Biochemist: What surface does this antibody Fv cover on its target, the YgiT-type zinc finger domain-containing protein from Ignavibacteria bacterium RIFOXYC2_FULL_35_21? Both sequences are numbered sequentially along each chain, without an antibody numbering scheme.

Target, possibly one domain of the protein: MEQCTNCGSSEFTEGKVNKVFNIDGEVIVVDNVPAKICKKCGDESFSRDTLAHIQSIIYGKPKKYIKAKAFENA

Starting binder: VH: QVQLVQSGAEVKKPGSSVKVSCKASGYNFSVSNINWVRQAPGQGLEWMGRVDVLAGITDYAEKFKKRVTITADKSTSTAYMELSSLRSEDTAVYYCARLARYYYSFSYWGQGTLVTVSS VL: EIVLTQSPDFQSVTPKEKVTITCSANSAVDEMYWYQQKPDQSPKLWVHGTSTLMSGVPSRFSGSGSGTDFTLTINSLEAEDAATYYCHHGTLYTSTFGGGTKVEIK

The two are predicted to dock like this:
Amino acid sequence: MEQCTNCGSSEFTEGKVNKVFNIDGEVIVVDNVPAKICKKCGDESFSRDTLAHIQSIIYGKPKKYIKAKAFENA
Amino acid sequence: QVQLVQSGAEVKKPGSSVKVSCKASGYNFSVSNINWVRQAPGQGLEWMGRVDVLAGITDYAEKFKKRVTITADKSTSTAYMELSSLRSEDTAVYYCARLARYYYSFSYWGQGTLVTVSS
Amino acid sequence: EIVLTQSPDFQSVTPKEKVTITCSANSAVDEMYWYQQKPDQSPKLWVHGTSTLMSGVPSRFSGSGSGTDFTLTINSLEAEDAATYYCHHGTLYTSTFGGGTKVEIK
Repeated sequence: MEQCTNCGSSEFTEGKVNKVFNIDGEVIVVDNVPAKICKKCGDESFSRDTLAHIQSIIYGKPKKYIKAKAFENA
Repeated sequence: QVQLVQSGAEVKKPGSSVKVSCKASGYNFSVSNINWVRQAPGQGLEWMGRVDVLAGITDYAEKFKKRVTITADKSTSTAYMELSSLRSEDTAVYYCARLARYYYSFSYWGQGTLVTVSS
Repeated sequence: EIVLTQSPDFQSVTPKEKVTITCSANSAVDEMYWYQQKPDQSPKLWVHGTSTLMSGVPSRFSGSGSGTDFTLTINSLEAEDAATYYCHHGTLYTSTFGGGTKVEIK
């Protein structure tokens, strides 16, 4: 029986989350990432295959760009 | 500034193990891909393996696969390379290097760690 | 497994003359990287993406090639260019280096 590593609960749901990485001054958004989410504390866990896929996305050339607003537009 | 700072030089006896550290600073270590490269005196560069910190995945060169272990500690932003069953031909400078995104080159290198294996 | 063969192993070259270093892969690769290494120093990325010079690299350096055959050229050798040069092919998962070419001033 799997237990949440943060709170010990065995109750999970499956969902999609967005992961944002700030790497060398560049913001990378990986959206719709499959995650296992603890129903009690909301902790997100990812399979090894999902993490490998995220890695390939971060290290590959971007295929799409999104516009974002800066907190203060200097 | 991105920096990779390695542990100091070591002298080891044949048959022992060595563990070299590579402490990263100035960037997001949790998504790092750290590679280990060695260079014997007067010889060329030899890739040993890598660790992807995010996924915890490792890949090793066939030559070292049975003797090398590469790990990472997110809490200290430090990668490690451990080489076991040391022989005299393992005397080399060991480098850690960070894989660049978009281009699979190594743009940041540690200063190197000399490991000397002698009886 | 990709194997890279550099040639020559060593060159002693008169200042201002041209240096040519070749790197041959055992099968086609999409890009080649080049590093400069001086004694007792870490390697420095010198050329990436086959032909793109890193910031601070003098314009007398150029990289070219495709498929299995790649070249690093120094059009007019300067004293500070004396070093060992390595070609490198990498993927997300693995890397391999050429054997190196030591360049000295004659």

Structural biologist: It covers the target's helix from R48 to Y59, the loop after it, and the strands and turn from F21 to I28. All structures and binding effects here are computed rather than measured.

Biochemist: Following heavy R to S at position 101, how does the binder compare with the starting design?

Structural biologist: It is predicted to bind far worse. This CDR-H3 arginine lies against target I23, I58 and Y59, hydrogen-bonds to the I23 backbone and forms a salt bridge with E26. With serine, no reliable pose emerges. It is probably too small and polar to cover that hydrophobic patch.

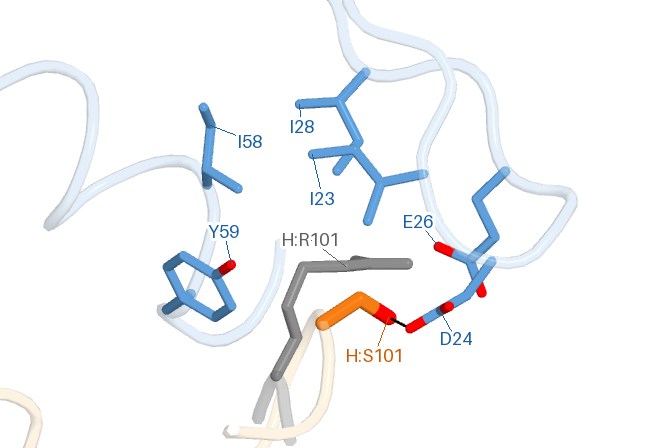
Heavy R to S at position 101 near target I23, E26, I58 and Y59, with the old side chain gray, the new one orange and target residues blue. The close-ups each come from a single predicted structure, whose polar contacts are dashed; only those that persist from model to model count as bonds in the text.

Biochemist: Does heavy L to A at position 99 outperform the running best?

Structural biologist: No, it is expected to underperform badly. The leucine, also in CDR-H3, rests against target Y59. Alanine leaves the pose uncertain, plausibly because a methyl group cannot reach the ring.

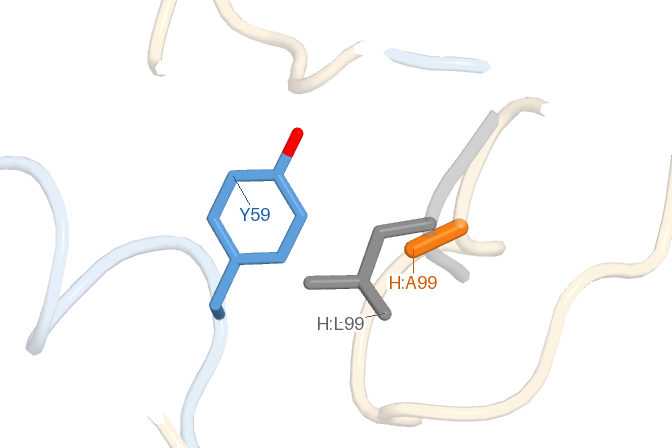
Heavy L to A at position 99, laid onto the earlier pose, with target Y59.

Biochemist: True or false: with heavy G to R at position 56, the binder no longer binds as well as the running best.

Structural biologist: False; predicted binding improves, and this becomes the running best. The CDR-H2 glycine only grazes target R48, whereas the arginine makes a backbone hydrogen bond to it. Both side chains are positive, so I infer a benefit from loop positioning rather than charge.

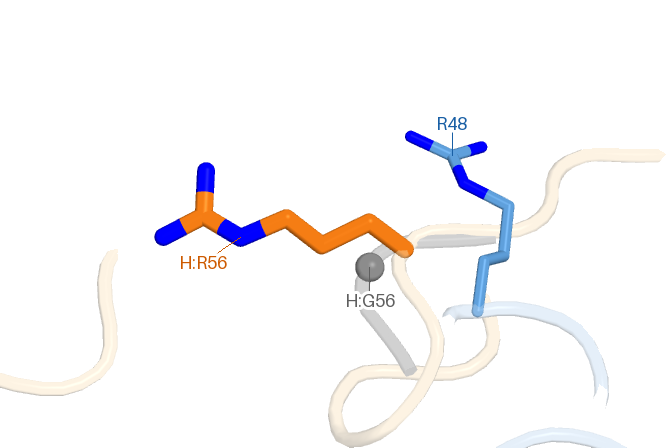
Heavy G to R at position 56, with target R48.

Biochemist: How does a candidate fare with heavy N to T at position 28, V to H at position 31 and Y to D at position 104?

Structural biologist: Far worse, by prediction, with no dependable pose. In CDR-H1, N28 skims target N22 and I23, while V31 nestles against F21, I23 and I58. Heavy Y104 in CDR-H3 meets target Y59. More polar replacements may spoil that packing, but no single substitution can be blamed.

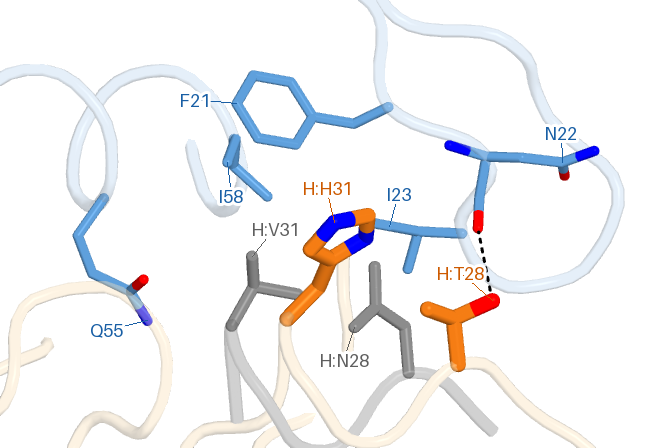
Heavy V to H at position 31 and N to T at position 28, with target F21, N22, I23 and I58.

Biochemist: Does heavy R to G at position 98 beat the running best?

Structural biologist: No, its computed binding falls far short. This arginine at the base of CDR-H3 forms a salt bridge with target D24. Glycine removes the charge and may loosen the loop, and the binder can no longer be placed with confidence.

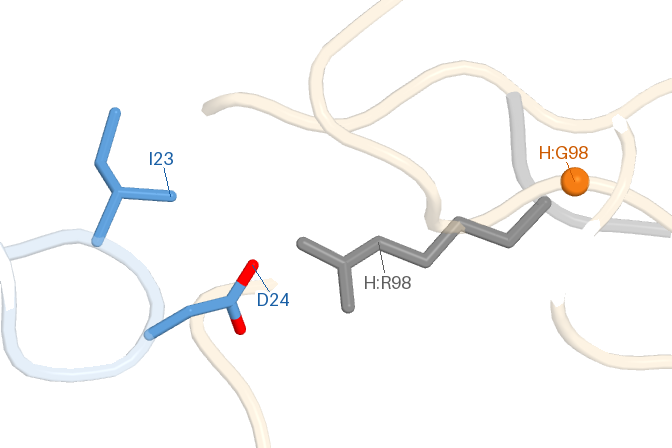
Heavy R to G at position 98, laid onto the earlier pose, with target I23 and D24.

Biochemist: True or false: heavy Y to N at position 102 weakens binding.

Structural biologist: True, it is predicted to bind less well. The CDR-H3 tyrosine hydrogen-bonds to target E26, lies along G60, K61 and P62, and pairs backbone to backbone with Y59. Asparagine gives no trustworthy pose, probably lacking the reach and broad face of the ring.

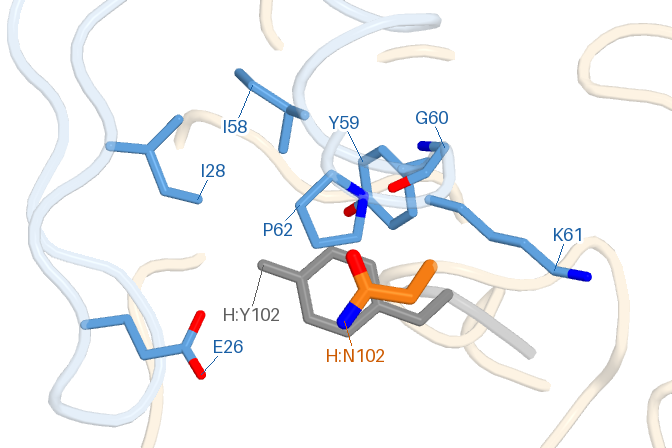
Heavy Y to N at position 102, with target E26, Y59, G60, K61 and P62.

Biochemist: How does light L to G at position 92 compare?

Structural biologist: Its modelled binding is much worse. From CDR-L3, the leucine presses against target S56 and Y59. Glycine has no side chain to offer, which may be why the pose becomes uncertain.

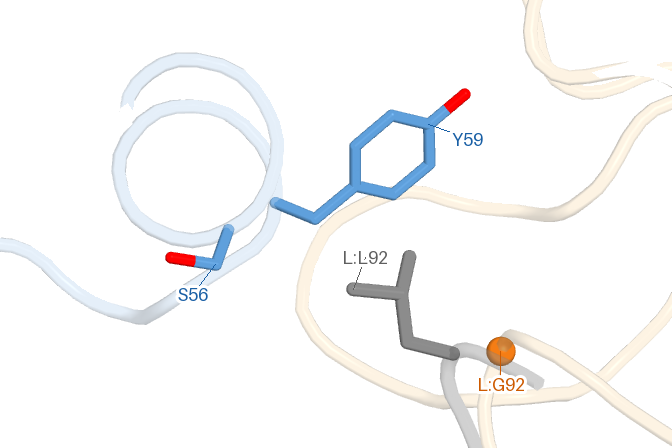
Light L to G at position 92, with target S56 and Y59.

Biochemist: Does heavy S to R at position 32 outperform the running best?

Structural biologist: No, it is predicted to underperform by a wide margin. The CDR-H1 serine only brushes target Q55 and Y59, so there is little contact to lose. Arginine yields no convincing pose; I suspect it is too bulky for this spot.

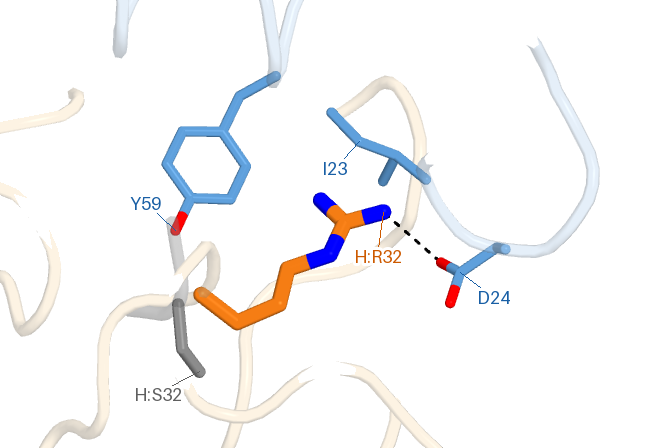
Heavy S to R at position 32, with target I23, D24 and Y59.

Biochemist: True or false: with heavy Y to H at position 104, the binder falls behind.

Structural biologist: True, expected binding is weaker. Tyrosine sits against target Y59, which histidine hardly reaches, and heavy Y102 loses its backbone hydrogen bond to Y59. The larger ring may help hold CDR-H3 in place.

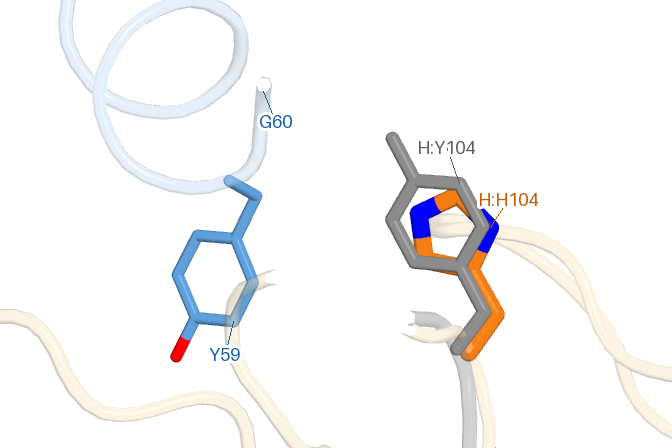
Heavy Y to H at position 104, with target Y59 and G60.

Biochemist: Following heavy Y to E at position 27, how does binding compare?

Structural biologist: It is predicted to be worse, and the pose is unresolved. This CDR-H1 tyrosine has only glancing contact with target D24. Glutamate might repel that aspartate, or losing the ring might unsettle the loop.

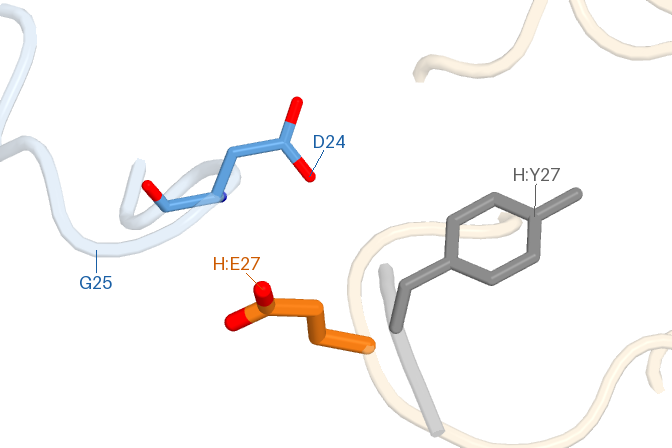
Heavy Y to E at position 27, with target D24 and G25.

Biochemist: Does combining heavy V to I at position 31, S to A at position 32 and R to I at position 101 outperform the running best?

Structural biologist: Yes, in the predictions, and all three carry forward. Heavy I31 keeps valine's contacts with target F21, I23 and I58 and its backbone hydrogen bonds to Q55 and Y59. Heavy A32 remains marginal. Heavy I101 gives up arginine's salt bridge, hydrogen bond and I58 contact, but lies against target I23, E26 and Y59. Heavy Y102 loses touch with G60 and K61.

Better hydrophobic fit may outweigh those losses, though no substitution can take sole credit. Position 101 apparently can do without a positive charge.

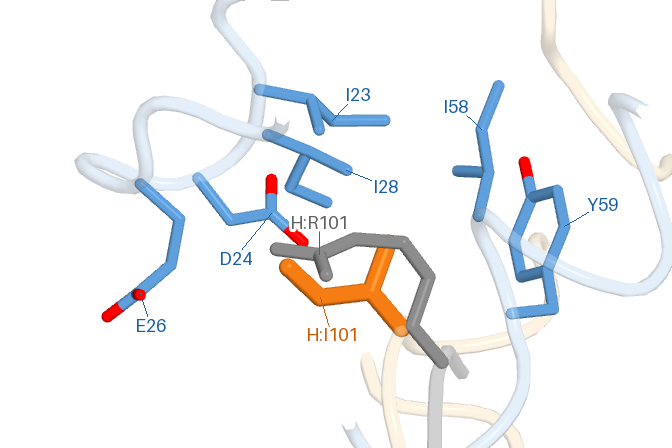
Heavy R to I at position 101, with target I23, E26, I58 and Y59.

Biochemist: True or false: heavy D to N at position 52, I to V at position 101 and Y to W at position 102 together weaken binding.

Structural biologist: True, predicted binding drops, and the pose changes. In CDR-H2, D52 hydrogen-bonds to target Q55, whereas N52 touches L51 instead. Heavy V101 retains only Y59. Heavy W102 lies against Q55, S56, Y59 and P62, without tyrosine's hydrogen bonds to E26 and Y59. Those lost bonds may matter, but the substitutions' effects cannot be separated.

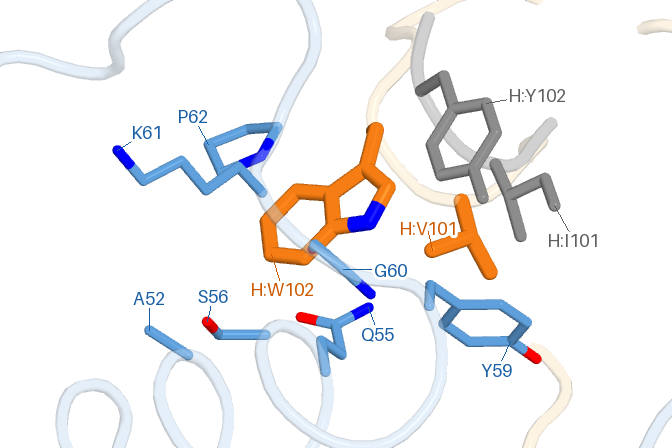
Heavy Y to W at position 102 and I to V at position 101, with the old binder laid onto the new pose and target Q55, S56, Y59 and P62.

Biochemist: How does heavy D to T at position 52 compare on its own?

Structural biologist: It is computed to bind worse. Threonine keeps a hydrogen bond to target Q55 but loses aspartate's snug contact with it, while heavy L54 gains a backbone hydrogen bond to Q55. Aspartate's shape or charge may suit the site better; these contacts don't settle it.

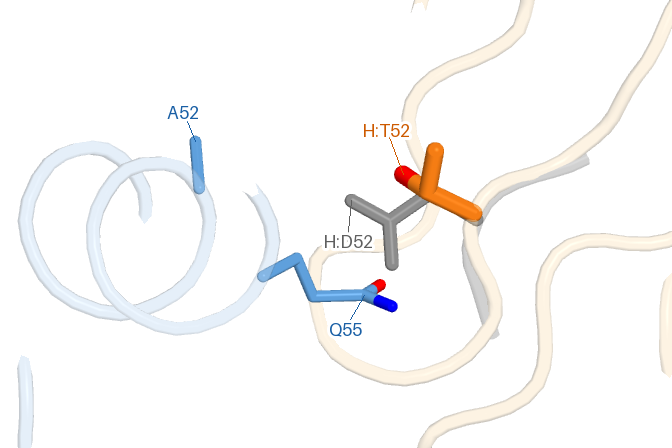
Heavy D to T at position 52, with target A52 and Q55.

Biochemist: Does light E to W at position 31 outperform the running best?

Structural biologist: No, they are predicted to perform alike, so glutamate stays. Its salt bridge from CDR-L1 to target K61 disappears, and tryptophan finds no lasting contact. Heavy I101 gains I58 and a backbone hydrogen bond to D24, while heavy I31 loses I58, N33 loses Y59, and R56 approaches the like-charged target R48. The changes may offset one another, or the salt bridge may add little.

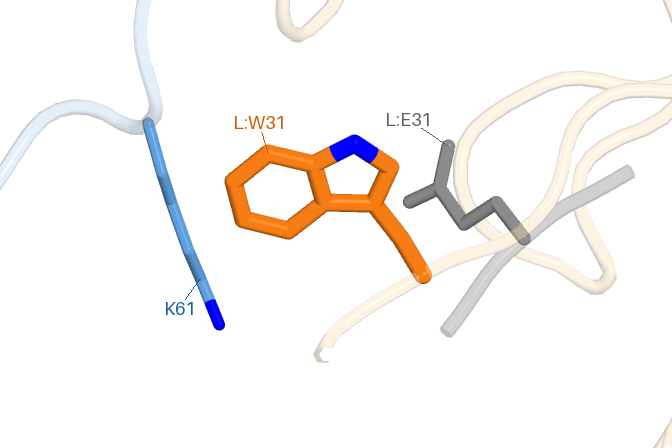
Light E to W at position 31, with target K61.

Biochemist: True or false: with heavy N to I at position 33, the binder no longer matches the running best.

Structural biologist: False; it is predicted to bind better and becomes the running best. The CDR-H1 asparagine touches target Y59 and makes a backbone hydrogen bond to it. Isoleucine keeps only the packing, and heavy L54 loses contact with target I54. Contacts alone don't explain the gain, though a nonpolar neighbor may suit the Y59 ring better.

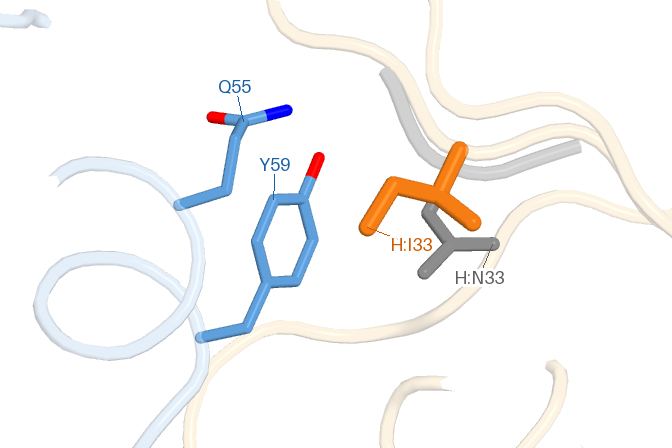
Heavy N to I at position 33, with target Q55 and Y59.

Biochemist: Following heavy I to E at position 101, how does the binder compare?

Structural biologist: Predicted binding is far worse. Isoleucine lies against target I23, D24, E26 and Y59. Glutamate still touches E26 but puts negative charge beside both D24 and E26, and heavy Y102 loses contact with target I28. Repulsion and lost hydrophobic cover probably both contribute.

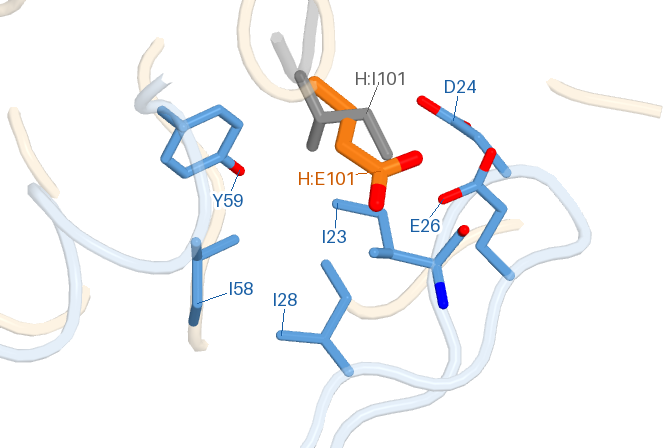
Heavy I to E at position 101, with target I23, D24, E26 and Y59.

Biochemist: Which design is best overall?

Structural biologist: The one with heavy I31, A32, I33, R56 and I101. It is predicted to bind far better than the start, with moderate confidence in the modelled interface.

Its sequence: VH: QVQLVQSGAEVKKPGSSVKVSCKASGYNFSIAIINWVRQAPGQGLEWMGRVDVLARITDYAEKFKKRVTITADKSTSTAYMELSSLRSEDTAVYYCARLAIYYYSFSYWGQGTLVTVSS VL: EIVLTQSPDFQSVTPKEKVTITCSANSAVDEMYWYQQKPDQSPKLWVHGTSTLMSGVPSRFSGSGSGTDFTLTINSLEAEDAATYYCHHGTLYTSTFGGGTKVEIK

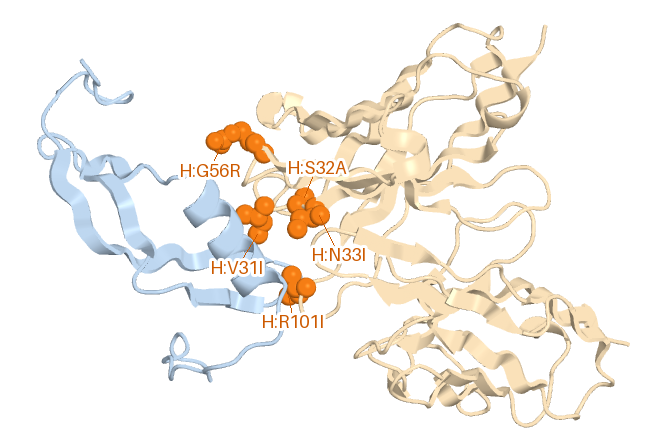
The final complex, with the target pale blue, the binder pale orange and side chains that differ from the start as orange spheres.

Biochemist: What does this target want from a binder?

Structural biologist: The predictions favor surrounding target Y59 with substantial hydrophobic side chains: heavy I33, L99, I101 and Y104, and light L92. Heavy I31 covers the neighboring F21, I23 and I58 patch, supporting a nonpolar choice there too. For polar contacts, they favor heavy R98 opposite D24, Y102 reaching E26, D52 against Q55, and R56 with its backbone bond to R48. Light E31's pairing with K61 looks dispensable.

They argue against shrinking the side chains around Y59, putting a bulky charged residue at heavy 32, or placing acids at heavy 27 or 101, near the target's acidic turn.